# Mutating an antibody Fv against a Spo0E family phosphatase

Target, a Clostridiaceae aspartyl-phosphate phosphatase of the Spo0E family: MSKQKELKEQIIELRNKMHIIIESKNDLLDYEVLSISQQLDHLLNEYYDVLSHIKNIKNIKKSSLEKFNR

Starting antibody Fv: VH: EVQLQQSGAELVKPGASVKLSCTSSGFTISDYTMQWVKQRPEEGLEWIGRINVESGNIKYDPKFQGKATITVDTSSNTAYLQLNSLTSEDTALYYCTRGLYGTPGETDYWGQGTLVTVSA VL: DIQMTQSPASLSASVGETVTITCRASGNVMHLLSWFQQKQGKSPQLLVYSSLILEDGVPSRFSGSGSGTQYSLKINSLQPEDFGTYYCQHDLVFPYTFGGGTKLEIK

This is the structural model for those sequences.
Amino acid sequence: MSKQKELKEQIIELRNKMHIIIESKNDLLDYEVLSISQQLDHLLNEYYDVLSHIKNIKNIKKSSLEKFNR
Amino acid sequence: EVQLQQSGAELVKPGASVKLSCTSSGFTISDYTMQWVKQRPEEGLEWIGRINVESGNIKYDPKFQGKATITVDTSSNTAYLQLNSLTSEDTALYYCTRGLYGTPGETDYWGQGTLVTVSA
Amino acid sequence: DIQMTQSPASLSASVGETVTITCRASGNVMHLLSWFQQKQGKSPQLLVYSSLILEDGVPSRFSGSGSGTQYSLKINSLQPEDFGTYYCQHDLVFPYTFGGGTKLEIK
């Protein structure tokens, strides 16, 4: 919960920074825009990994419960 | 509860102007971007423009420059879209929507749409 | 201006199938891409934003992916309520253009 939500908030904040810079500089090739784009890619990959990890834990718990009910 | 309530359908003649309204409840529009989207019958969505309500910064798709004017009245929590020099190409359903400042494509609530019919 | 090209324009599928809808941008949109669903006679509804993040209340059978100029929306285990038209939109630079739409029909 807190890690997934924390990452989502960081992604939104970083997007906000990106939009401010794009609107002020009007240049997509600006180094700061490109740097933020790379940071955003990293955060989104981390967010995806957290979602995948949570899904795997739920699948393990479900499988264990099914074994006990047999 | 968040709602965007749009004004009623409009039947107008070519060359006229119309002003559509979008009154919001459950949030203060000053904290959001307010955006307008056009949808012609059996066609896709076209982004018209948006306003950052707090800053007053407005952006339009060049296709709508001069055609559309976006305004707001924060005291009534209402956004407006004025369409000028109407033609049959302007016959469409017009949506208002809200987005976050940093993620304007996160348009989580949409109005019900206002149908504008331009007929000779 | 960045143009969004969606494919396919229409798609027929059965309940229970998995489908994928693709959106291609004419320039890098840096993950600033949203997916919307529009059911007949209704307003569009947000499904995914920032290419990958599900809006609250959206079923987990929906997922977004992609980077750069190529993005996808995947719907696992298609349900009756998933039929409708899907749109992508970028929000990197003005204008924030939509894709042409993908109509998902029952087969």
């Amino acid at each position: 919960m807190s890690k997934q939500k924390e990452l989502k908030e960081q992604i939104i904040e970083l997007r906000n920074k990106m939009h401010i810079i794009i609107e002020s500089k009007n240049d997509l090739l600006d180094y700061e825009v490109l740097s933020i784009s790379q940071q955003l890619d990293h955060l989104l990959n981390e967010y995806y990994d957290v979602l995948s990890h949570i899904k795997n834990i739920k699948n393990i718990k479900k499988s264990s419960l099914e074994k006990f009910n047999r | 509860e968040v709602q965007l309530q749009q004004s009623g359908a409009e039947l107008v003649k070519p060359g006229a102007s119309v002003k559509l309204s979008c009154t919001s409840s459950g949030f203060t529009i000053s904290d959001y971007t307010m955006q307008w989207v056009k949808q012609r019958p059996e066609e896709g969505l076209e982004w018209i423009g948006r306003i950052n309500v707090e800053s007053g910064n407005i952006k339009y798709d060049p296709k709508f420059q001069g055609k559309a004017t976006i305004t707001v009245d924060t005291s009534s929590n209402t956004a407006y879209l004025q369409l000028n020099s109407l033609t049959s190409e302007d016959t469409a359903l017009y949506y208002c929507t809200r987005g976050l400042y940093g993620t304007p494509g996160e348009t989580d609530y949409w109005g019900q749409g206002t149908l504008v019919t331009v007929s000779a | 201006d960045i143009q969004m090209t969606q494919s396919p324009a229409s798609l027929s599928a059965s309940v229970g199938e998995t489908v994928t809808i693709t959106c291609r941008a004419s320039g890098n949109v840096m993950h600033l891409l949203s997916w919307f669903q529009q059911k007949q006679g209704k307003s569009p509804q947000l499904l995914v934003y920032s290419s990958l993040i599900l809006e609250d209340g959206v079923p987990s059978r929906f997922s977004g992916s992609g980077s750069g100029t190529q993005y996808s929306l995947k719907i696992n285990s298609l349900q009756p309520e998933d039929f409708g038209t899907y749109y992508c939109q970028h929000d990197l630079v003005f204008p924030y253009t939509f894709g042409g739409g993908t109509k998902l029909e029952i087969k």

The site was largely helical. On the target, Ile11, Met18, Ile22, Leu28, Val33, Leu44 and Tyr47 offered nonpolar surface, interspersed with the charges of Lys8, Arg15, Glu23 and Asp41. The light chain (LC) covered most of it, while the heavy chain (HC) reached Arg15, His19 and Glu23.

Antibody residues carry HC or LC and are numbered sequentially along each chain; residues without a prefix belong to the target. All structures and binding effects here were computed, and only experiments could confirm them. Each trial was compared with the parent, the best design up to that point.

## Trial 1: HC Gly102Asn/LC Asp91Thr

Predicted binding was reduced by HC Gly102Asn/LC Asp91Thr. LC Thr91 kept the backbone hydrogen bond to His19 but could not replace the aspartate's salt bridge with Arg15, the likely cost. HC Asn102, like the glycine, only grazed the target.

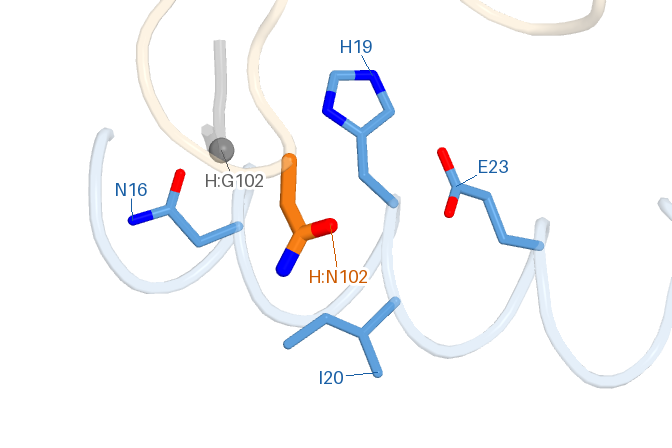
HC Gly102Asn near Asn16, His19 and Glu23, with the old side chain gray, the new one orange and target residues blue. The close-ups each come from a single predicted structure, whose polar contacts are dashed; some don't hold up in repeat predictions, and the text doesn't count them.

## Trial 2: LC Leu32Arg/Leu52Tyr

LC Leu32Arg/Leu52Tyr produced a large predicted loss. The variant could not be placed reliably, so its contacts are unknown. LC Leu32 had packed against Arg15, Met18 and His19, and LC Leu52 against Leu44 and Tyr47. A positive charge beside Arg15 was plausibly unfavorable.

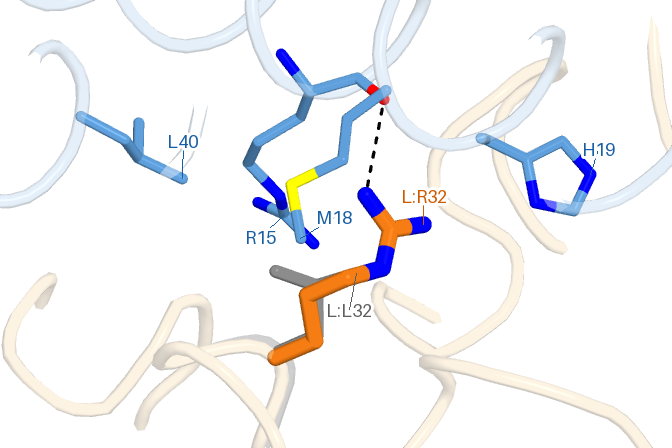
LC Leu32Arg with Arg15, Met18, His19 and Leu40.

## Trial 3: HC Asn57His/LC Ile53Trp

With HC Asn57His/LC Ile53Trp, the modelled interaction got much weaker, and no dependable pose emerged. HC Asn57 had made no stable contact, whereas LC Ile53 had nestled among Lys8, Ile11, Leu44 and Tyr47. Tryptophan may have been too bulky for that space.

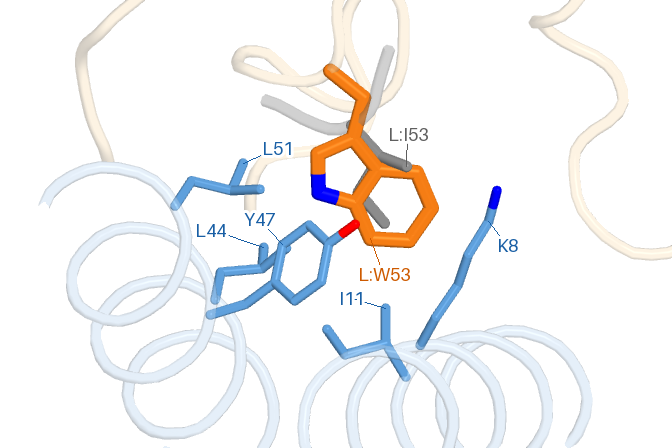
LC Ile53Trp with Lys8, Ile11, Leu44 and Tyr47.

## Trial 4: LC Leu32Arg/Leu92Lys

The predicted effect of LC Leu32Arg/Leu92Lys was strongly negative. The binding geometry was again uncertain. Both mutations put charges where leucines had packed, in LC Leu92's case against Ile22 and Leu28, and burying a charge against such residues is generally costly.

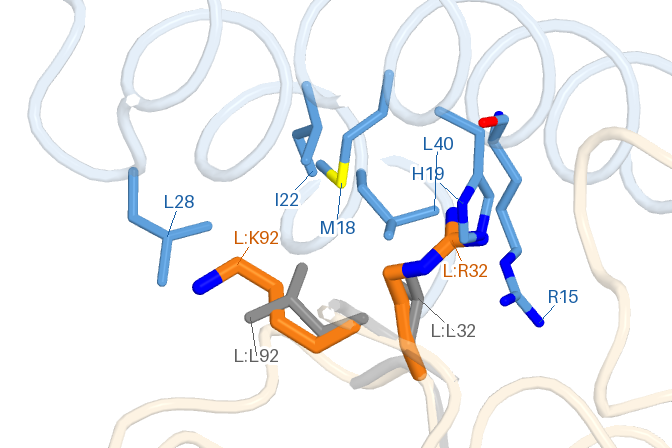
LC Leu32Arg/Leu92Lys laid onto the parent's pose, with Arg15, Met18, Ile22 and Leu28.

## Trial 5: LC Leu32Ile/Leu52Phe

LC Leu32Ile/Leu52Phe weakened the modelled interaction. Both replacements were hydrophobic, yet the pose remained unresolved. Shape may therefore matter at one or both positions, since isoleucine branches closer to the backbone and phenylalanine is larger and flatter.

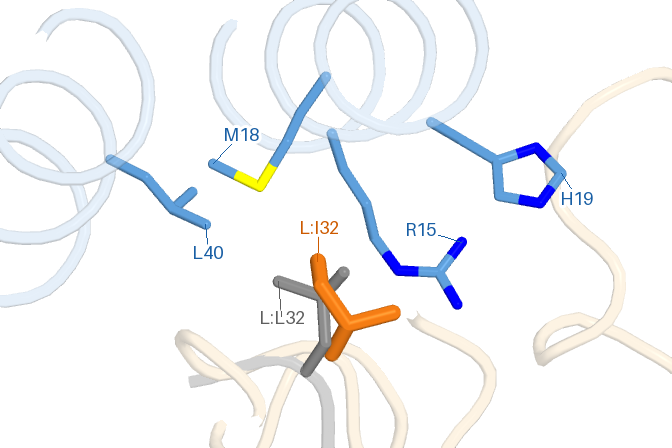
LC Leu32Ile with Arg15, Met18, His19 and Leu40.

## Trial 6: HC Arg50Lys/Gly102Tyr

Predicted binding was essentially unchanged by HC Arg50Lys/Gly102Tyr, and the parent stayed. HC Lys50 preserved the salt bridge with Glu23. HC Tyr102 packed on Asn16 and LC Asp91 added a hydrogen bond to His19, but HC Pro104 left His19, perhaps offsetting those additions.

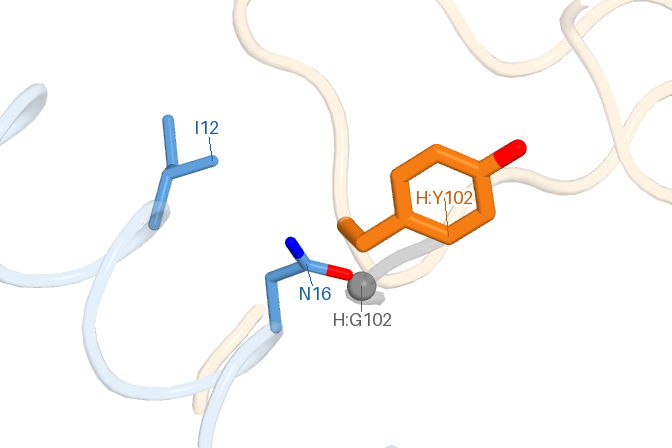
HC Gly102Tyr with Ile12 and Asn16.

## Trial 7: LC Tyr49Asp/Ile53Leu

LC Tyr49Asp/Ile53Leu gave a large predicted gain and became the parent. The framework tyrosine had merely brushed Lys8 and Ile12; LC Asp49 packed against Arg15 and formed a salt bridge with it. LC Leu53 kept Lys8, Ile11 and Tyr47 while trading Leu44 for Ile12.

Backbone hydrogen bonds also appeared from HC Leu100 to Arg15 and LC Leu54 to Lys8, and LC Asp91 gained a hydrogen bond to His19. Some packing on Arg15 and His19 was lost. The new charge pair was an attractive explanation, though it was not tested alone.

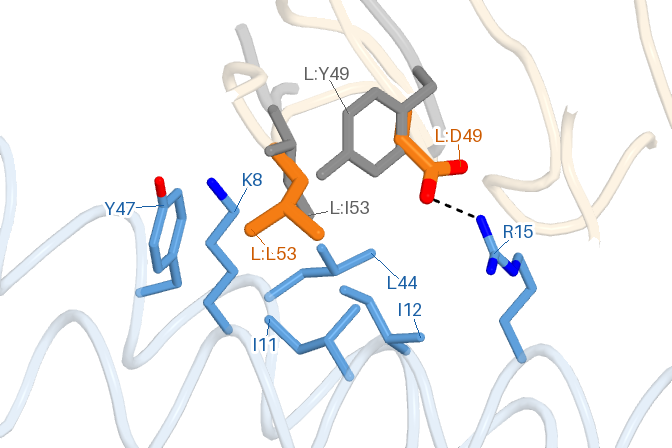
LC Tyr49Asp/Ile53Leu with Lys8, Ile11, Ile12, Arg15 and Tyr47.

## Trial 8: HC Thr33Ile/LC Asp49Tyr

Predicted binding fell sharply with HC Thr33Ile/LC Asp49Tyr. The restored LC Tyr49 packed on Ile12 instead of pairing with Arg15, and HC Leu100 lost its backbone bond to that arginine. LC Asp91 resumed its own bridge to Arg15, apparently an inadequate substitute. HC position 33 held no lasting contact either way, pointing toward the reversion as the cause.

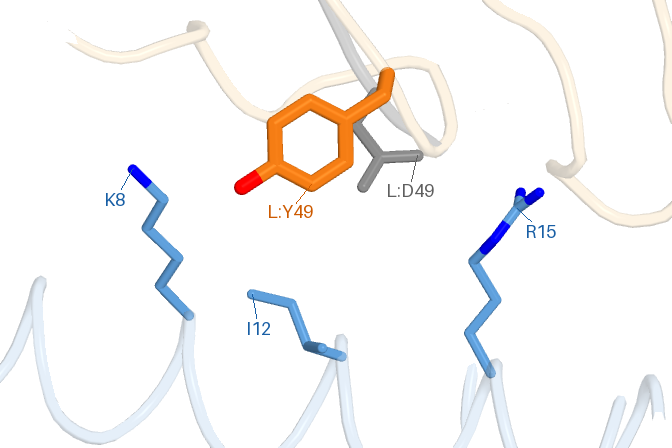
LC Asp49Tyr with Lys8, Ile12 and Arg15.

## Trial 9: HC Arg50His/Tyr101Phe

HC Arg50His/Tyr101Phe had a negative predicted effect. Histidine, shorter and mostly neutral, did not maintain the salt bridge with Glu23, and a new hydrogen bond from HC Asn57 to Glu23 seemingly did not compensate. HC Phe101 skimmed Asn16 just as the tyrosine had.

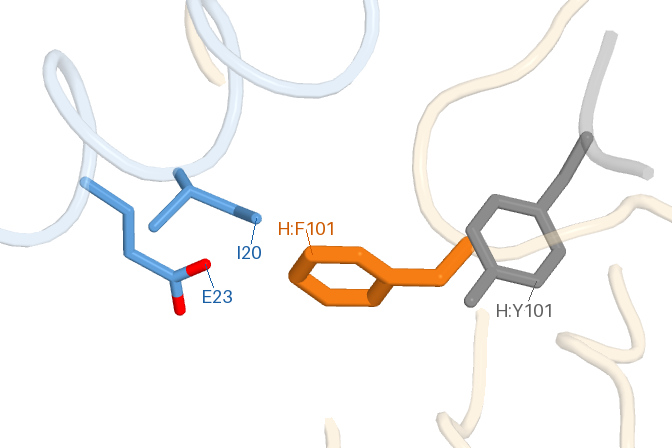
HC Tyr101Phe with Ile20 and Glu23, the old binder laid onto the new pose.

## Trial 10: LC Leu92Met/Tyr96His

The modelled interaction became far weaker with LC Leu92Met/Tyr96His. LC Met92 retained Ile22 and Leu28 and added Met18. LC His96 lost the tyrosine's marginal contacts with His19 and Glu23, and LC Asp49 no longer packed on Arg15. These modest changes did not explain so large a drop.

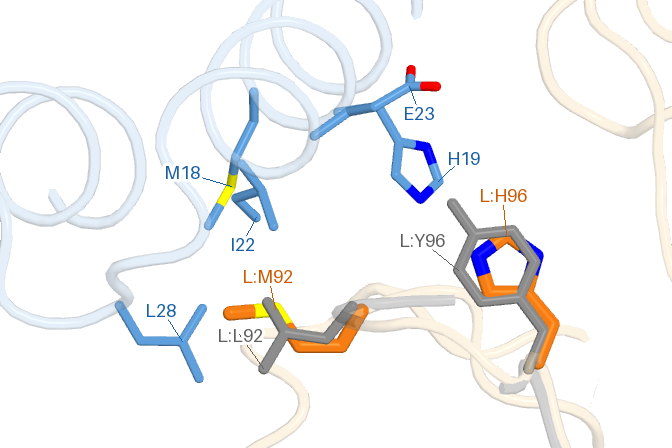
LC Leu92Met/Tyr96His with Met18, His19, Ile22, Glu23 and Leu28.

## Trial 11: LC Leu54Trp/Asp56Gln

A large predicted loss followed LC Leu54Trp/Asp56Gln. Lys8 lost both its backbone hydrogen bond with LC position 54 and its salt bridge with LC position 56. LC Ser50 gained a hydrogen bond to Arg15, but packing on Arg15, His19 and Leu44 diminished, suggesting that the disturbance spread beyond Lys8.

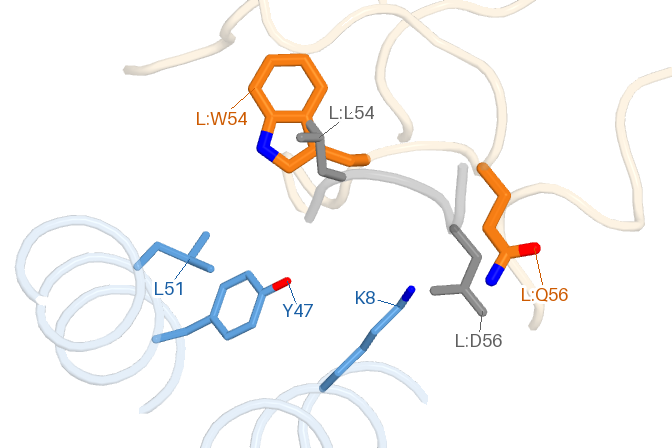
LC Leu54Trp/Asp56Gln with Lys8, Tyr47 and Leu51.

## Trial 12: HC Arg50Phe/LC Asp91Glu

HC Arg50Phe/LC Asp91Glu greatly reduced predicted binding and left no trustworthy pose. Phenylalanine could not supply the charge that had paired with Glu23. Glutamate kept the charge of LC Asp91, but its extra methylene may have spoiled the hydrogen bonding and packing with His19.

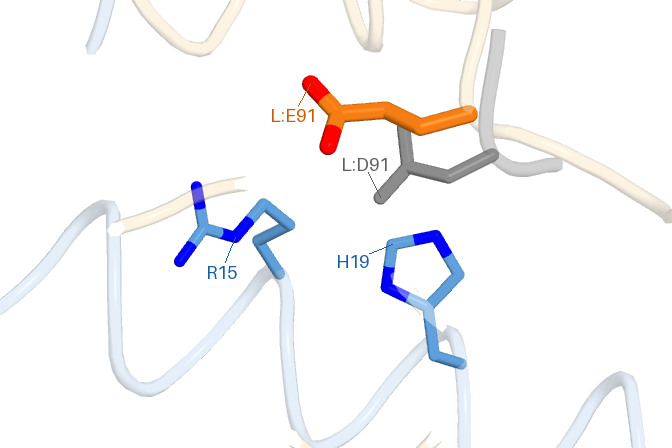
LC Asp91Glu with Arg15 and His19.

## Trial 13: HC Leu100Arg/LC Phe94Tyr

For HC Leu100Arg/LC Phe94Tyr, the predicted effect was negative. LC Tyr94 added a hydrogen bond to its packing on Glu23, and HC Glu106 formed a salt bridge with Arg15. However, HC Arg100 lost the leucine's backbone bond to Arg15, and LC Asp91 stopped packing on His19. Those losses may have outweighed the new polar contacts.

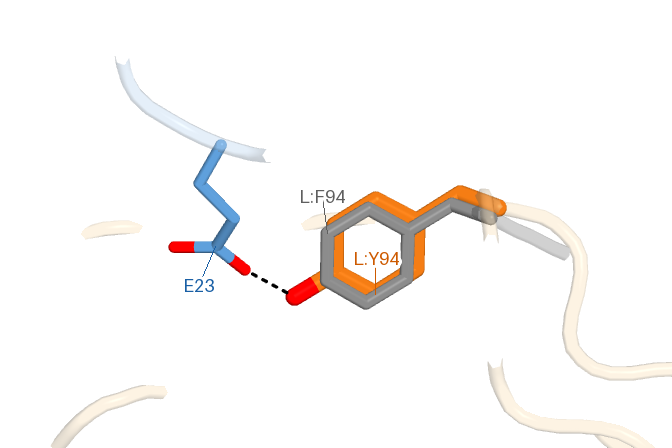
LC Phe94Tyr with Glu23.

## Trial 14: LC Met30Phe/Asp49Tyr

LC Met30Phe/Asp49Tyr made the modelled interaction much weaker. LC Phe30 packed on Leu34 and Ser37 as well as Met18, while LC Tyr49 again turned to Ile12 and left Arg15 to LC Asp91. Two large predicted losses sharing this reversion supported the importance of LC Asp49, leaving the phenylalanine's own effect unclear.

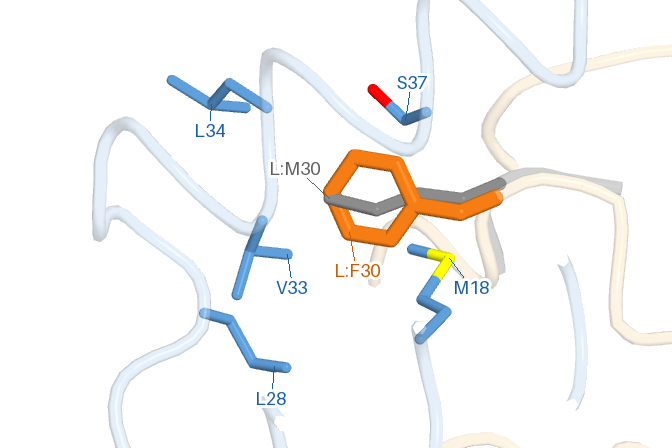
LC Met30Phe with Met18, Val33, Leu34 and Ser37.

## Trial 15: HC Gly102Tyr/Gly105Asp

Predicted binding was improved by HC Gly102Tyr/Gly105Asp, which was carried forward as the parent. HC Tyr102 packed on Asn16 in place of the glycine's backbone hydrogen bond, and HC Asp105 reached Lys5 to form a salt bridge. The backbone bonds from HC Leu100 to Arg15 and LC Leu54 to Lys8 disappeared. The tyrosine had brought no net change in trial 6, which hinted at a role for the aspartate, but both the parent and the accompanying mutation differed there.

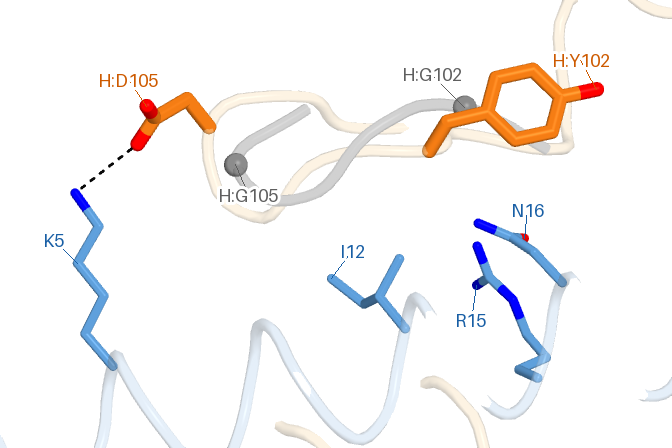
HC Gly102Tyr/Gly105Asp with Lys5, Ile12, Arg15 and Asn16.

## Trial 16: HC Glu54Lys/LC Leu92Phe

HC Glu54Lys/LC Leu92Phe left predicted binding about level and was not retained. HC position 54 stayed clear of the target. LC Phe92 extended the leucine's packing to Met18 and Val33, and HC Asn52 and HC Ser55 gained hydrogen bonds to Glu23. Other LC packing on Met18, His19 and Glu23 was lost, so the changes may have cancelled.

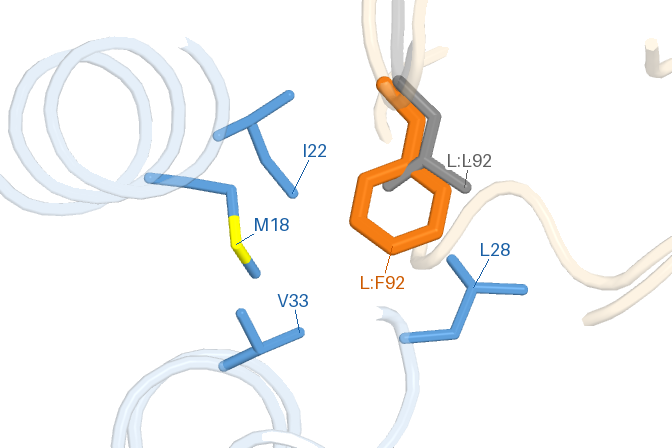
LC Leu92Phe with Met18, Ile22, Leu28 and Val33.

## Trial 17: LC Met30Asn/Asp56Leu

LC Met30Asn/Asp56Leu resulted in a predicted loss. LC Asn30 exchanged packing on Met18, Val33 and Ser37 for a hydrogen bond to Ser37, and LC Leu56 gave up the salt bridge with Lys8. LC Leu54 regained its backbone bond to Lys8, but LC Leu53 left Ile12. Either mutation could have been responsible.

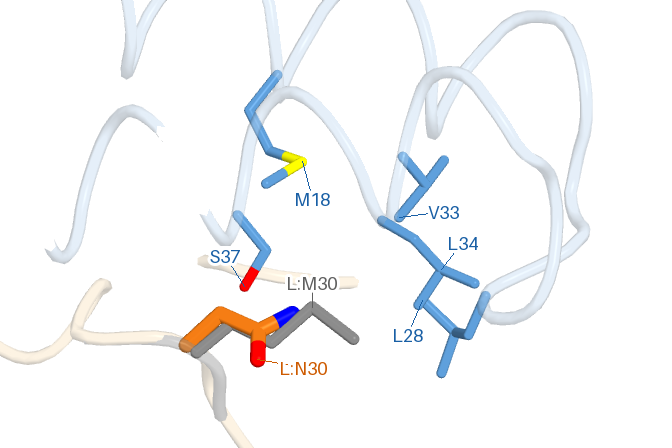
LC Met30Asn with Met18, Val33, Leu34 and Ser37.

## The resulting design

The best design came from trial 15 and carried LC Tyr49Asp/Ile53Leu and HC Gly102Tyr/Gly105Asp. Its predicted binding was much stronger than the starting Fv's, with moderate confidence in the modelled interface.

Final sequence: VH: EVQLQQSGAELVKPGASVKLSCTSSGFTISDYTMQWVKQRPEEGLEWIGRINVESGNIKYDPKFQGKATITVDTSSNTAYLQLNSLTSEDTALYYCTRGLYYTPDETDYWGQGTLVTVSA VL: DIQMTQSPASLSASVGETVTITCRASGNVMHLLSWFQQKQGKSPQLLVDSSLLLEDGVPSRFSGSGSGTQYSLKINSLQPEDFGTYYCQHDLVFPYTFGGGTKLEIK

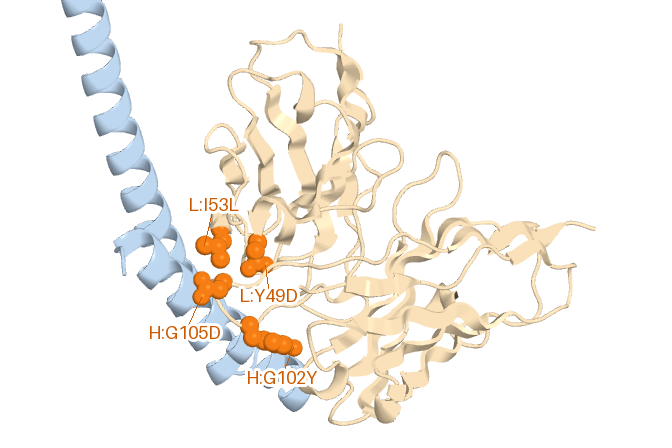
The whole final complex, with the target pale blue, the binder pale orange and side chains that differ from the start as orange spheres.

## What this target wants

The predictions favored opposite charges facing the target's charged residues. The best supported was LC Asp49 against Arg15, followed by LC Asp56 against Lys8 and HC Asp105 against Lys5. Glu23 was paired with HC Arg50, where lysine also appeared tolerable. LC Asp91 supplied a short, acidic partner for His19.

Between these, the models favored nonpolar packing: LC Met30 on Met18 and Val33, and leucines at LC 32, 52 and 53 along the helical surface. LC 92 accommodated leucine or phenylalanine against Ile22 and Leu28. LC His31 hydrogen-bonded to Asp41 but was never varied.

The predictions argued against removing salt-bridge partners, putting positive charge at LC 32 or 92, and placing aromatic rings at LC 52 or 53. Extra contacts alone did not ensure a predicted gain. Because every trial changed two residues, these single-position preferences remain inferences.